# A nanobody interface with a PadR family regulator

The starting design is a nanobody that sits against its target, a PadR family transcriptional regulator from Microbacteriaceae, mainly through its CDR3 loop. Each effect below comes from comparing computed models, so neither structures nor outcomes are measured.

Target sequence: MKNQLSSTSFWILSALASGRMHGYAILRDVERSTEGDVTLRVTTLYAALERLEADDLIRQDGEQVVDGRARRYFVLTDSGRLRLQESADRMQRAADHARSRIRPQAPHLAPPKAAEA

Starting design: QVQLQESGGGLVQAGDSLRLSCAASGRTSSLKLMGWFRQAPGKEREFVAASGRKTYYADSVKGRFTISRNNAKNTVYLQMNSLKPEDTAVYYCVADDISFIDDYDMFQFSDYWGQGTQVTVSS

Predicted structure:
Amino acid sequence: MKNQLSSTSFWILSALASGRMHGYAILRDVERSTEGDVTLRVTTLYAALERLEADDLIRQDGEQVVDGRARRYFVLTDSGRLRLQESADRMQRAADHARSRIRPQAPHLAPPKAAEA
Amino acid sequence: QVQLQESGGGLVQAGDSLRLSCAASGRTSSLKLMGWFRQAPGKEREFVAASGRKTYYADSVKGRFTISRNNAKNTVYLQMNSLKPEDTAVYYCVADDISFIDDYDMFQFSDYWGQGTQVTVSS
Repeated sequence: MKNQLSSTSFWILSALASGRMHGYAILRDVERSTEGDVTLRVTTLYAALERLEADDLIRQDGEQVVDGRARRYFVLTDSGRLRLQESADRMQRAADHARSRIRPQAPHLAPPKAAEA
Repeated sequence: QVQLQESGGGLVQAGDSLRLSCAASGRTSSLKLMGWFRQAPGKEREFVAASGRKTYYADSVKGRFTISRNNAKNTVYLQMNSLKPEDTAVYYCVADDISFIDDYDMFQFSDYWGQGTQVTVSS
């Protein structure tokens, strides 16, 4: 059974691989990392976070109240880190395969485009 | 690092106009969204307006306030017309490296905030 991450989940896990983040920070990091190719609605972000938490790929790591507003922090679990690495390796192999069929030039890993599940 | 400096606050009468300015300095080339929040005494901070890919306004200020931006000066302006006593608040400039967000309450978590400028509207 293939265990593929959606594009949204890939970029969320990738953001959290750099460290603990709250939801706003994840939105910002995903937009920045994809140069705007992936922008997330807030409802899409939290639905994805909930699914990733249920799959034990991330966990909530505390809550902070800032100016009367709560923000929850998230971290990558060991399982999430492994899943992200597997997904990145698969994308690298797919990119290398495609380039070998097109024509000779330096191999280049491209980040995935946004895909709706 | 980015620093935001507000100016233009003050005491005015109901019906008057004020123009707030916020100048950004430092690493300003990445500031995609700039805007304003306000906080009245005893109330939560609330979104007022933002300028990014589009301009966005809170319902309470639409038609009275206009946000504009001079990218060459890294400055955002808030033109406030037909001021009411309920507009009395500290107005904060905010900015961050994000171009899209569909819940402007979350823009309050941006990294860069000014120190605030007091606007007081007397009846």

Numbering is sequential along each chain and follows no antibody scheme. The binder's I98, I101 and M106 lie against the target's helical Y24 and L27, while its F109 bridges Y24 and the strand residues R69 and R71. Around them, binder aspartates pair with the target's R28, R32, R41 and R69. Each variant is built from and compared with the reference, the best design so far.

## The target's R69 strand, E31 and V42

The swap Q108→E is predicted to weaken binding greatly. The binder's Q108 rests against the target's R69, whereas the variant has no reliable placement on the target. Glutamate might seem a natural partner for arginine, but it may repel the binder's D105, which already pairs with R69.

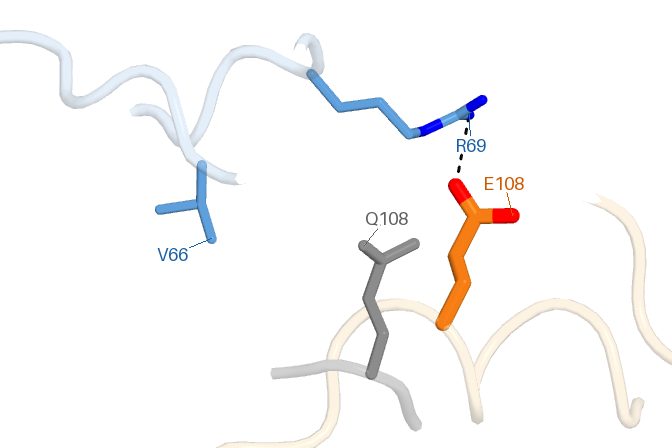
Q108→E is shown near the target's V66 and R69, with the old side chain gray, the new one orange and target residues blue. Only one of the repeated predictions is pictured each time, with dashes for its possible hydrogen bonds; the description keeps to bonds found in a majority of the models.

With S99→K, the modelled interaction gets much weaker. The binder's S99 hydrogen-bonds to the target's E31 through both backbone and side chain. Lysine could in principle form a salt bridge there, yet the complex becomes too uncertain to show what it does.

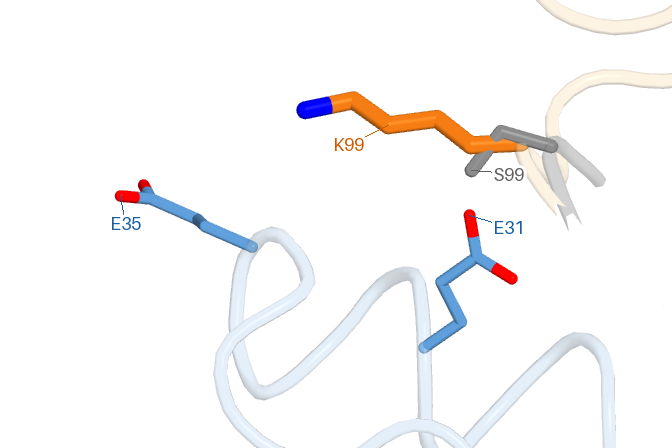
S99→K is shown beside the target's E31 and E35.

For F109→V, the predicted effect is strongly negative. The phenylalanine ring touches the target's Y24, R69 and R71, and no dependable arrangement emerges without it. Valine is probably too short to span them, and it lacks an aromatic face for tyrosine and arginine to lie against.

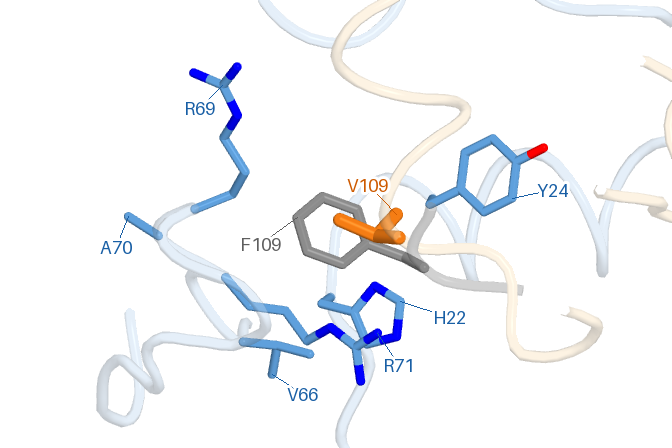
F109→V is shown among the target's H22, Y24, V66, R69, A70 and R71.

D103→N leaves predicted binding essentially unchanged, and the reference keeps D103. Both side chains lean on the target's V42. They are alike in size and shape, which suggests that this contact does not need the negative charge.

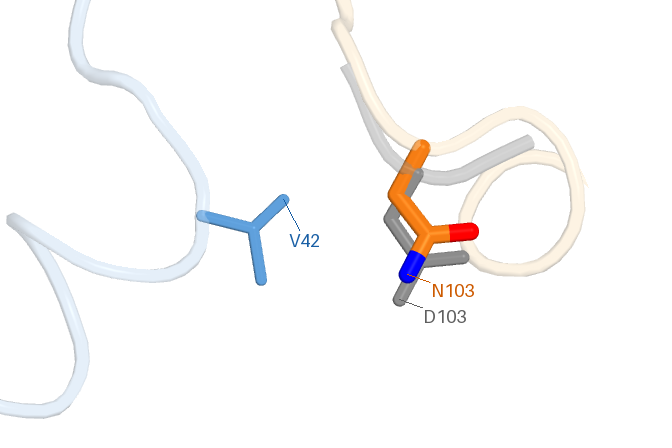
D103→N is shown next to the target's V42.

Together, S99→D, Q108→G and F109→Q are predicted to impair binding severely. The original residues meet the target's E31, Y24, R69 and R71, but the variant's position is unresolved. Placing an acid near E31, deleting a side chain and removing the ring could each contribute.

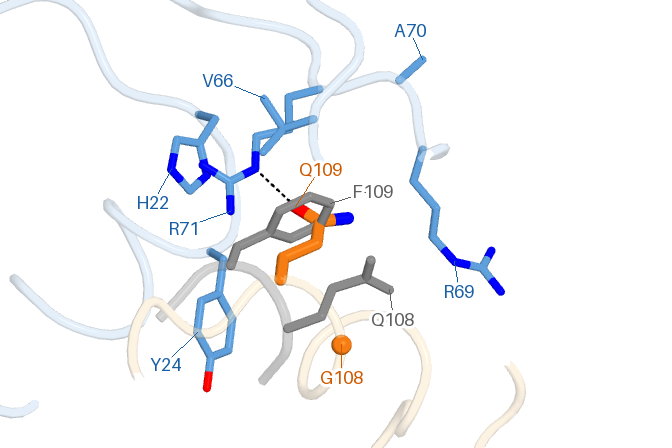
F109→Q and Q108→G are shown with the target's H22, Y24, V66, R69, A70 and R71.

## The target's Y24 helix and the loop around R41

S110→F is predicted to diminish binding sharply. The small serine sits against the target's Y24, which several other binder residues also surround. A phenyl ring may crowd this cluster, although no trustworthy pose is available to confirm it.

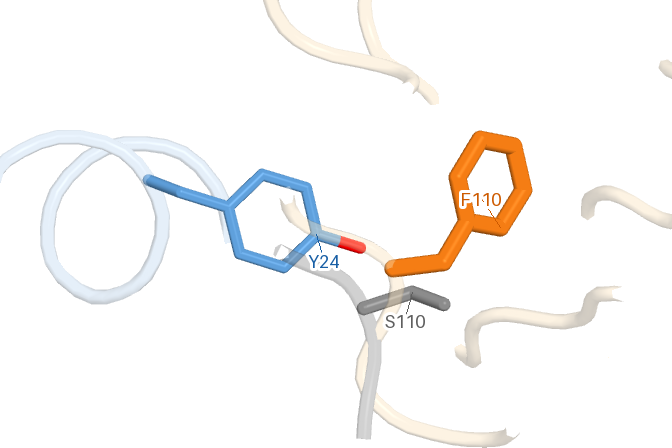
S110→F is shown near the target's Y24, with the variant overlaid on the reference's pose.

The modelled interaction also gets far weaker with S99→N. Asparagine can donate hydrogen bonds, as serine does to the target's E31, but the variant finds no convincing fit. The contacts do not explain so large a loss.

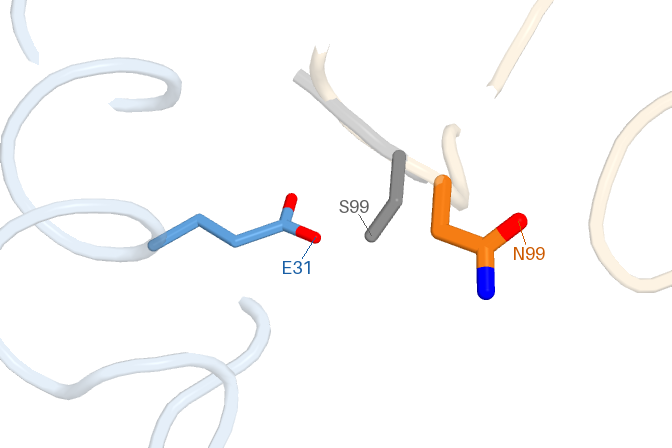
S99→N is shown beside the target's E31.

D103→W has a large negative predicted effect. Aspartate lies against the target's V42, while the tryptophan variant cannot be placed with confidence. Since asparagine is tolerated, the ring's bulk is a likelier cause than the lost charge.

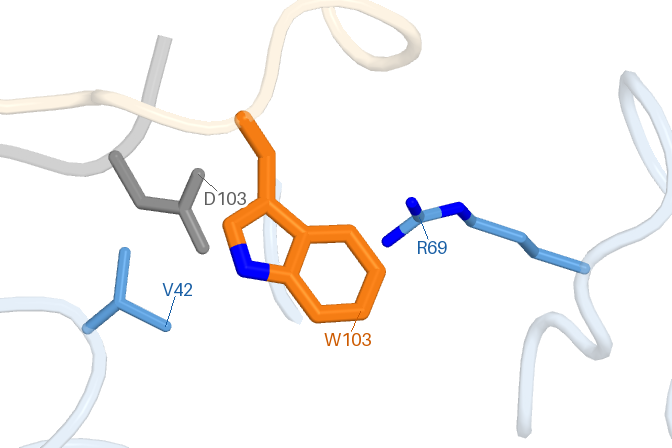
D103→W is shown with the target's V42 and R69.

Combining S99→T, F107→M and S110→G is predicted to weaken binding substantially. In the reference, S99 bonds to the target's E31, S110 contacts its Y24, and F107 only grazes that ring. The variant has no settled binding position, and the loss cannot be assigned to one swap.

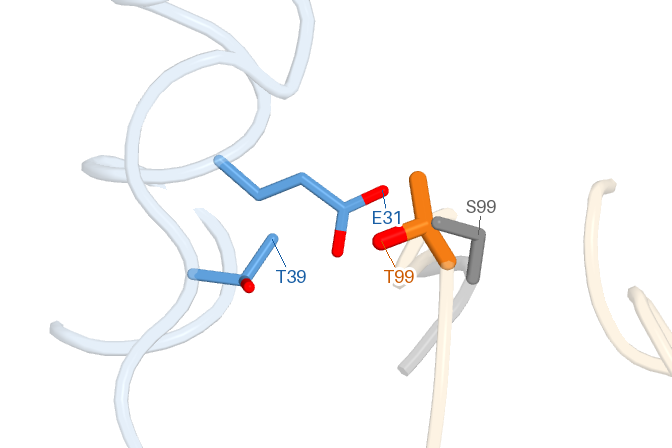
S99→T is shown near the target's E31 and T39, with the variant overlaid on the reference's pose.

The set F100→Y, Y104→P and S110→A is predicted to improve binding, and all three enter the reference. Y100 keeps the backbone hydrogen bond to the target's E31 but gives up phenylalanine's contacts with T39 and R41. A110 only brushes the target's Y24, position 104 has no lasting contact before or after, and the binder's K32 loses its salt bridge to E31. These contacts do not account for the gain. Proline may stiffen the loop in a useful shape, but no swap is tested alone.

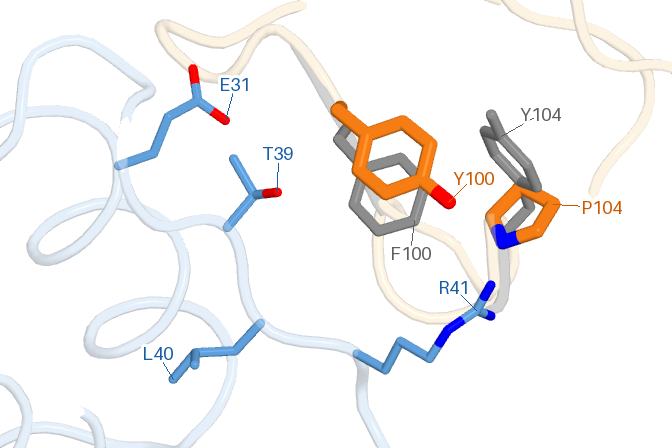
F100→Y and Y104→P are shown with the target's E31, T39, L40 and R41.

For I98→P, the predicted effect is heavily negative. Isoleucine nestles against the target's Y24, L27 and R28, and the variant yields no credible complex. Proline offers less nonpolar reach and constrains the backbone, which could disturb the neighbouring bonds to the target's E31.

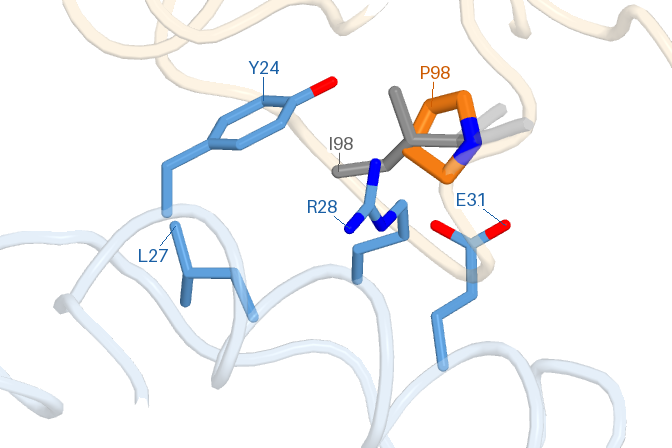
I98→P is shown by the target's Y24, L27, R28 and E31, with the variant overlaid on the reference's pose.

With D105→E, M106→Q and A110→L, the modelled interaction gets much weaker. The reference's M106 fits against the target's Y24, V42 and Y46, while D105 and A110 only skim R69 and Y24, respectively. The variant's placement is uncertain. A polar amide in a nonpolar patch and extra bulk at position 110 are both plausible, unseparated causes.

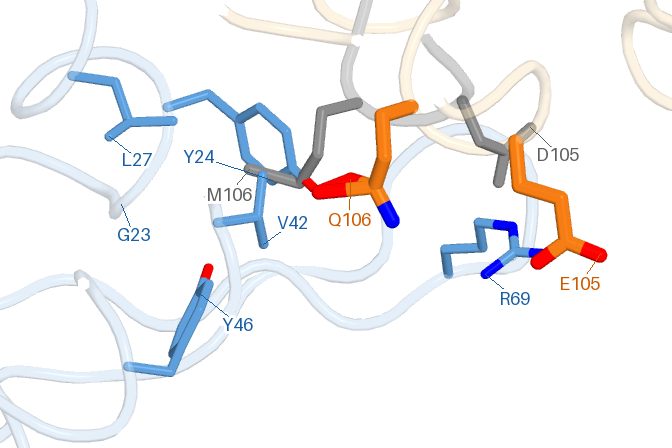
M106→Q and D105→E are shown with the target's G23, Y24, L27, V42, Y46 and R69.

## From the target's D67 turn to its helical face

Q108→I is predicted to strengthen binding and is carried forward. In the current reference, glutamine both touches and hydrogen-bonds to the target's R69; isoleucine keeps only the packing. Meanwhile, the binder's framework E44 gains a contact with the target's D67 and a hydrogen bond to the G68 backbone, and the binder's R45 gains a backbone hydrogen bond with D67. A nonpolar side chain may suit the arginine's carbon stem and let the framework settle against this turn.

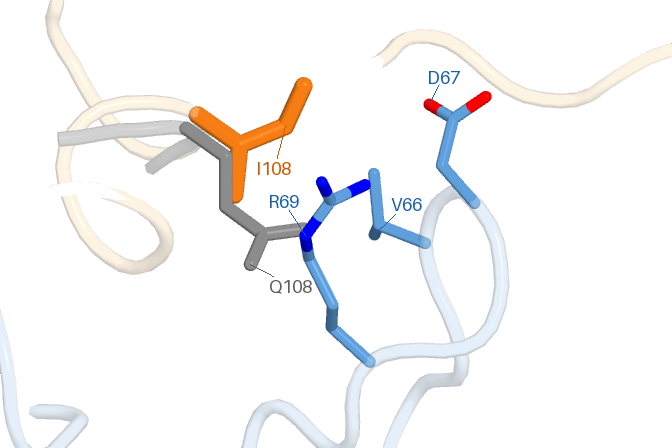
Q108→I is shown near the target's V66, D67 and R69.

I101→L is predicted to impair binding greatly. Isoleucine lies on the target's Y24 and L27, whereas leucine leaves the complex poorly defined. The two have the same size but branch at different carbons, so precise shape appears to matter here.

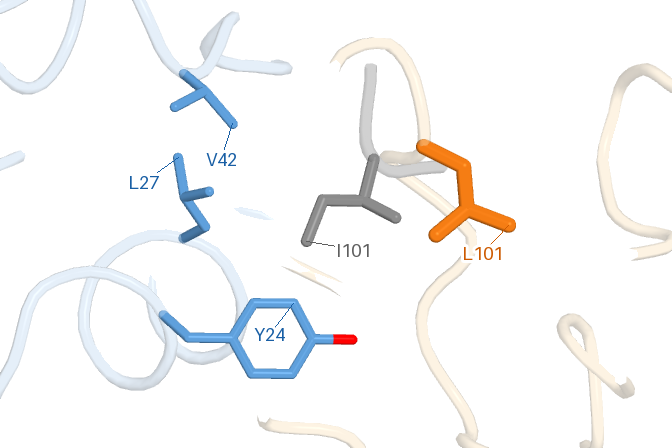
I101→L is shown with the target's Y24, L27 and V42.

The predicted effect of D102→S is positive, and this variant becomes the reference. Serine keeps the contact with the target's R41 and the hydrogen bond to the V42 backbone, losing only the packing against V42. The starting salt bridge to R41 is already absent before this swap, so a small neutral group may make the same hydrogen bond at a lower cost in shedding water.

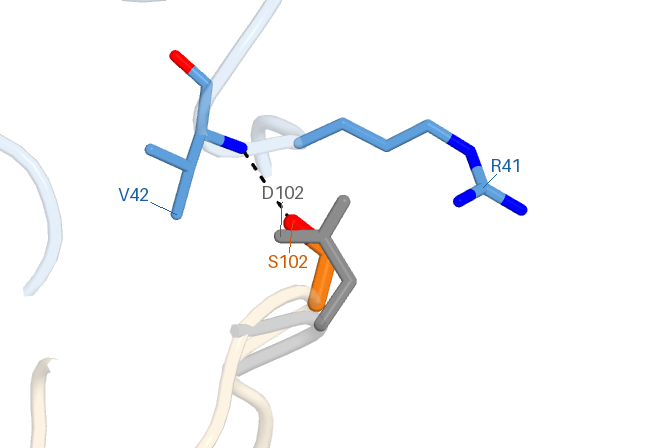
D102→S is shown beside the target's R41 and V42.

S99→Y makes no appreciable difference to predicted binding, so serine stays. Tyrosine loses the side-chain hydrogen bond to the target's E31, keeps the backbone one, and lies against E31, E35 and G36. The binder's R53 also bonds to the G36 backbone, and its Y100 touches the target's T39. These additions may offset the lost bond, and they suggest that size alone does not explain the lysine and asparagine results.

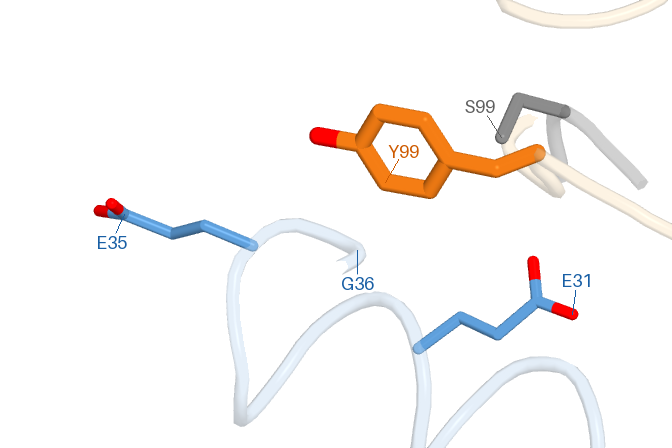
S99→Y is shown with the target's E31, E35 and G36.

## The interface as a whole

The best design carries F100→Y, D102→S, Y104→P, Q108→I and S110→A. Its interface is modelled with confidence, and it is predicted to bind far more strongly than the starting design.

Final design: QVQLQESGGGLVQAGDSLRLSCAASGRTSSLKLMGWFRQAPGKEREFVAASGRKTYYADSVKGRFTISRNNAKNTVYLQMNSLKPEDTAVYYCVADDISYISDPDMFIFADYWGQGTQVTVSS

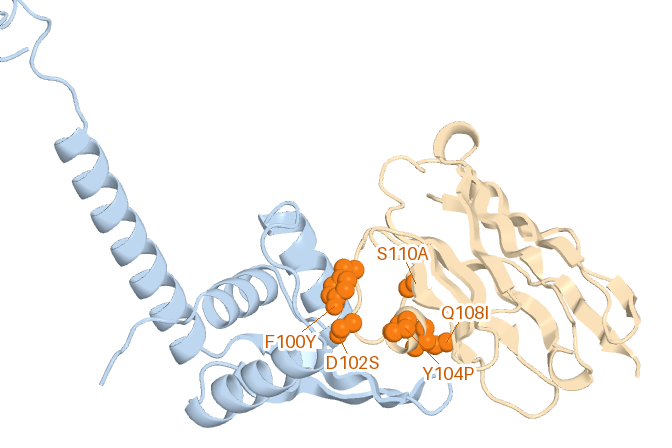
The final complex is shown with the target pale blue, the binder pale orange and side chains that differ from the start as orange spheres.

The predictions favor a closely fitted nonpolar core around the target's Y24 and L27, with binder isoleucines at 98 and 101, methionine at 106 and an aromatic ring at 109. The binder's D96, D97, D105 and D111 form salt bridges to the target's R28, R32 and R69, although none is varied alone. Binder positions 99 and 100 hold the target's E31 through their backbones, with serine or tyrosine accepted at 99.

At the edges, the models prefer serine at binder position 102, aspartate or asparagine at 103, isoleucine at 108 and a small residue such as alanine at 110. They disfavor bulky rings at 103 and 110, proline at 98, valine at 109, lysine or asparagine at 99, and even leucine at 101. An opposite charge nearby is no guarantee of a gain: beside the target's R41 and R69, neutral side chains at binder positions 102 and 108 are predicted to do better than acidic ones.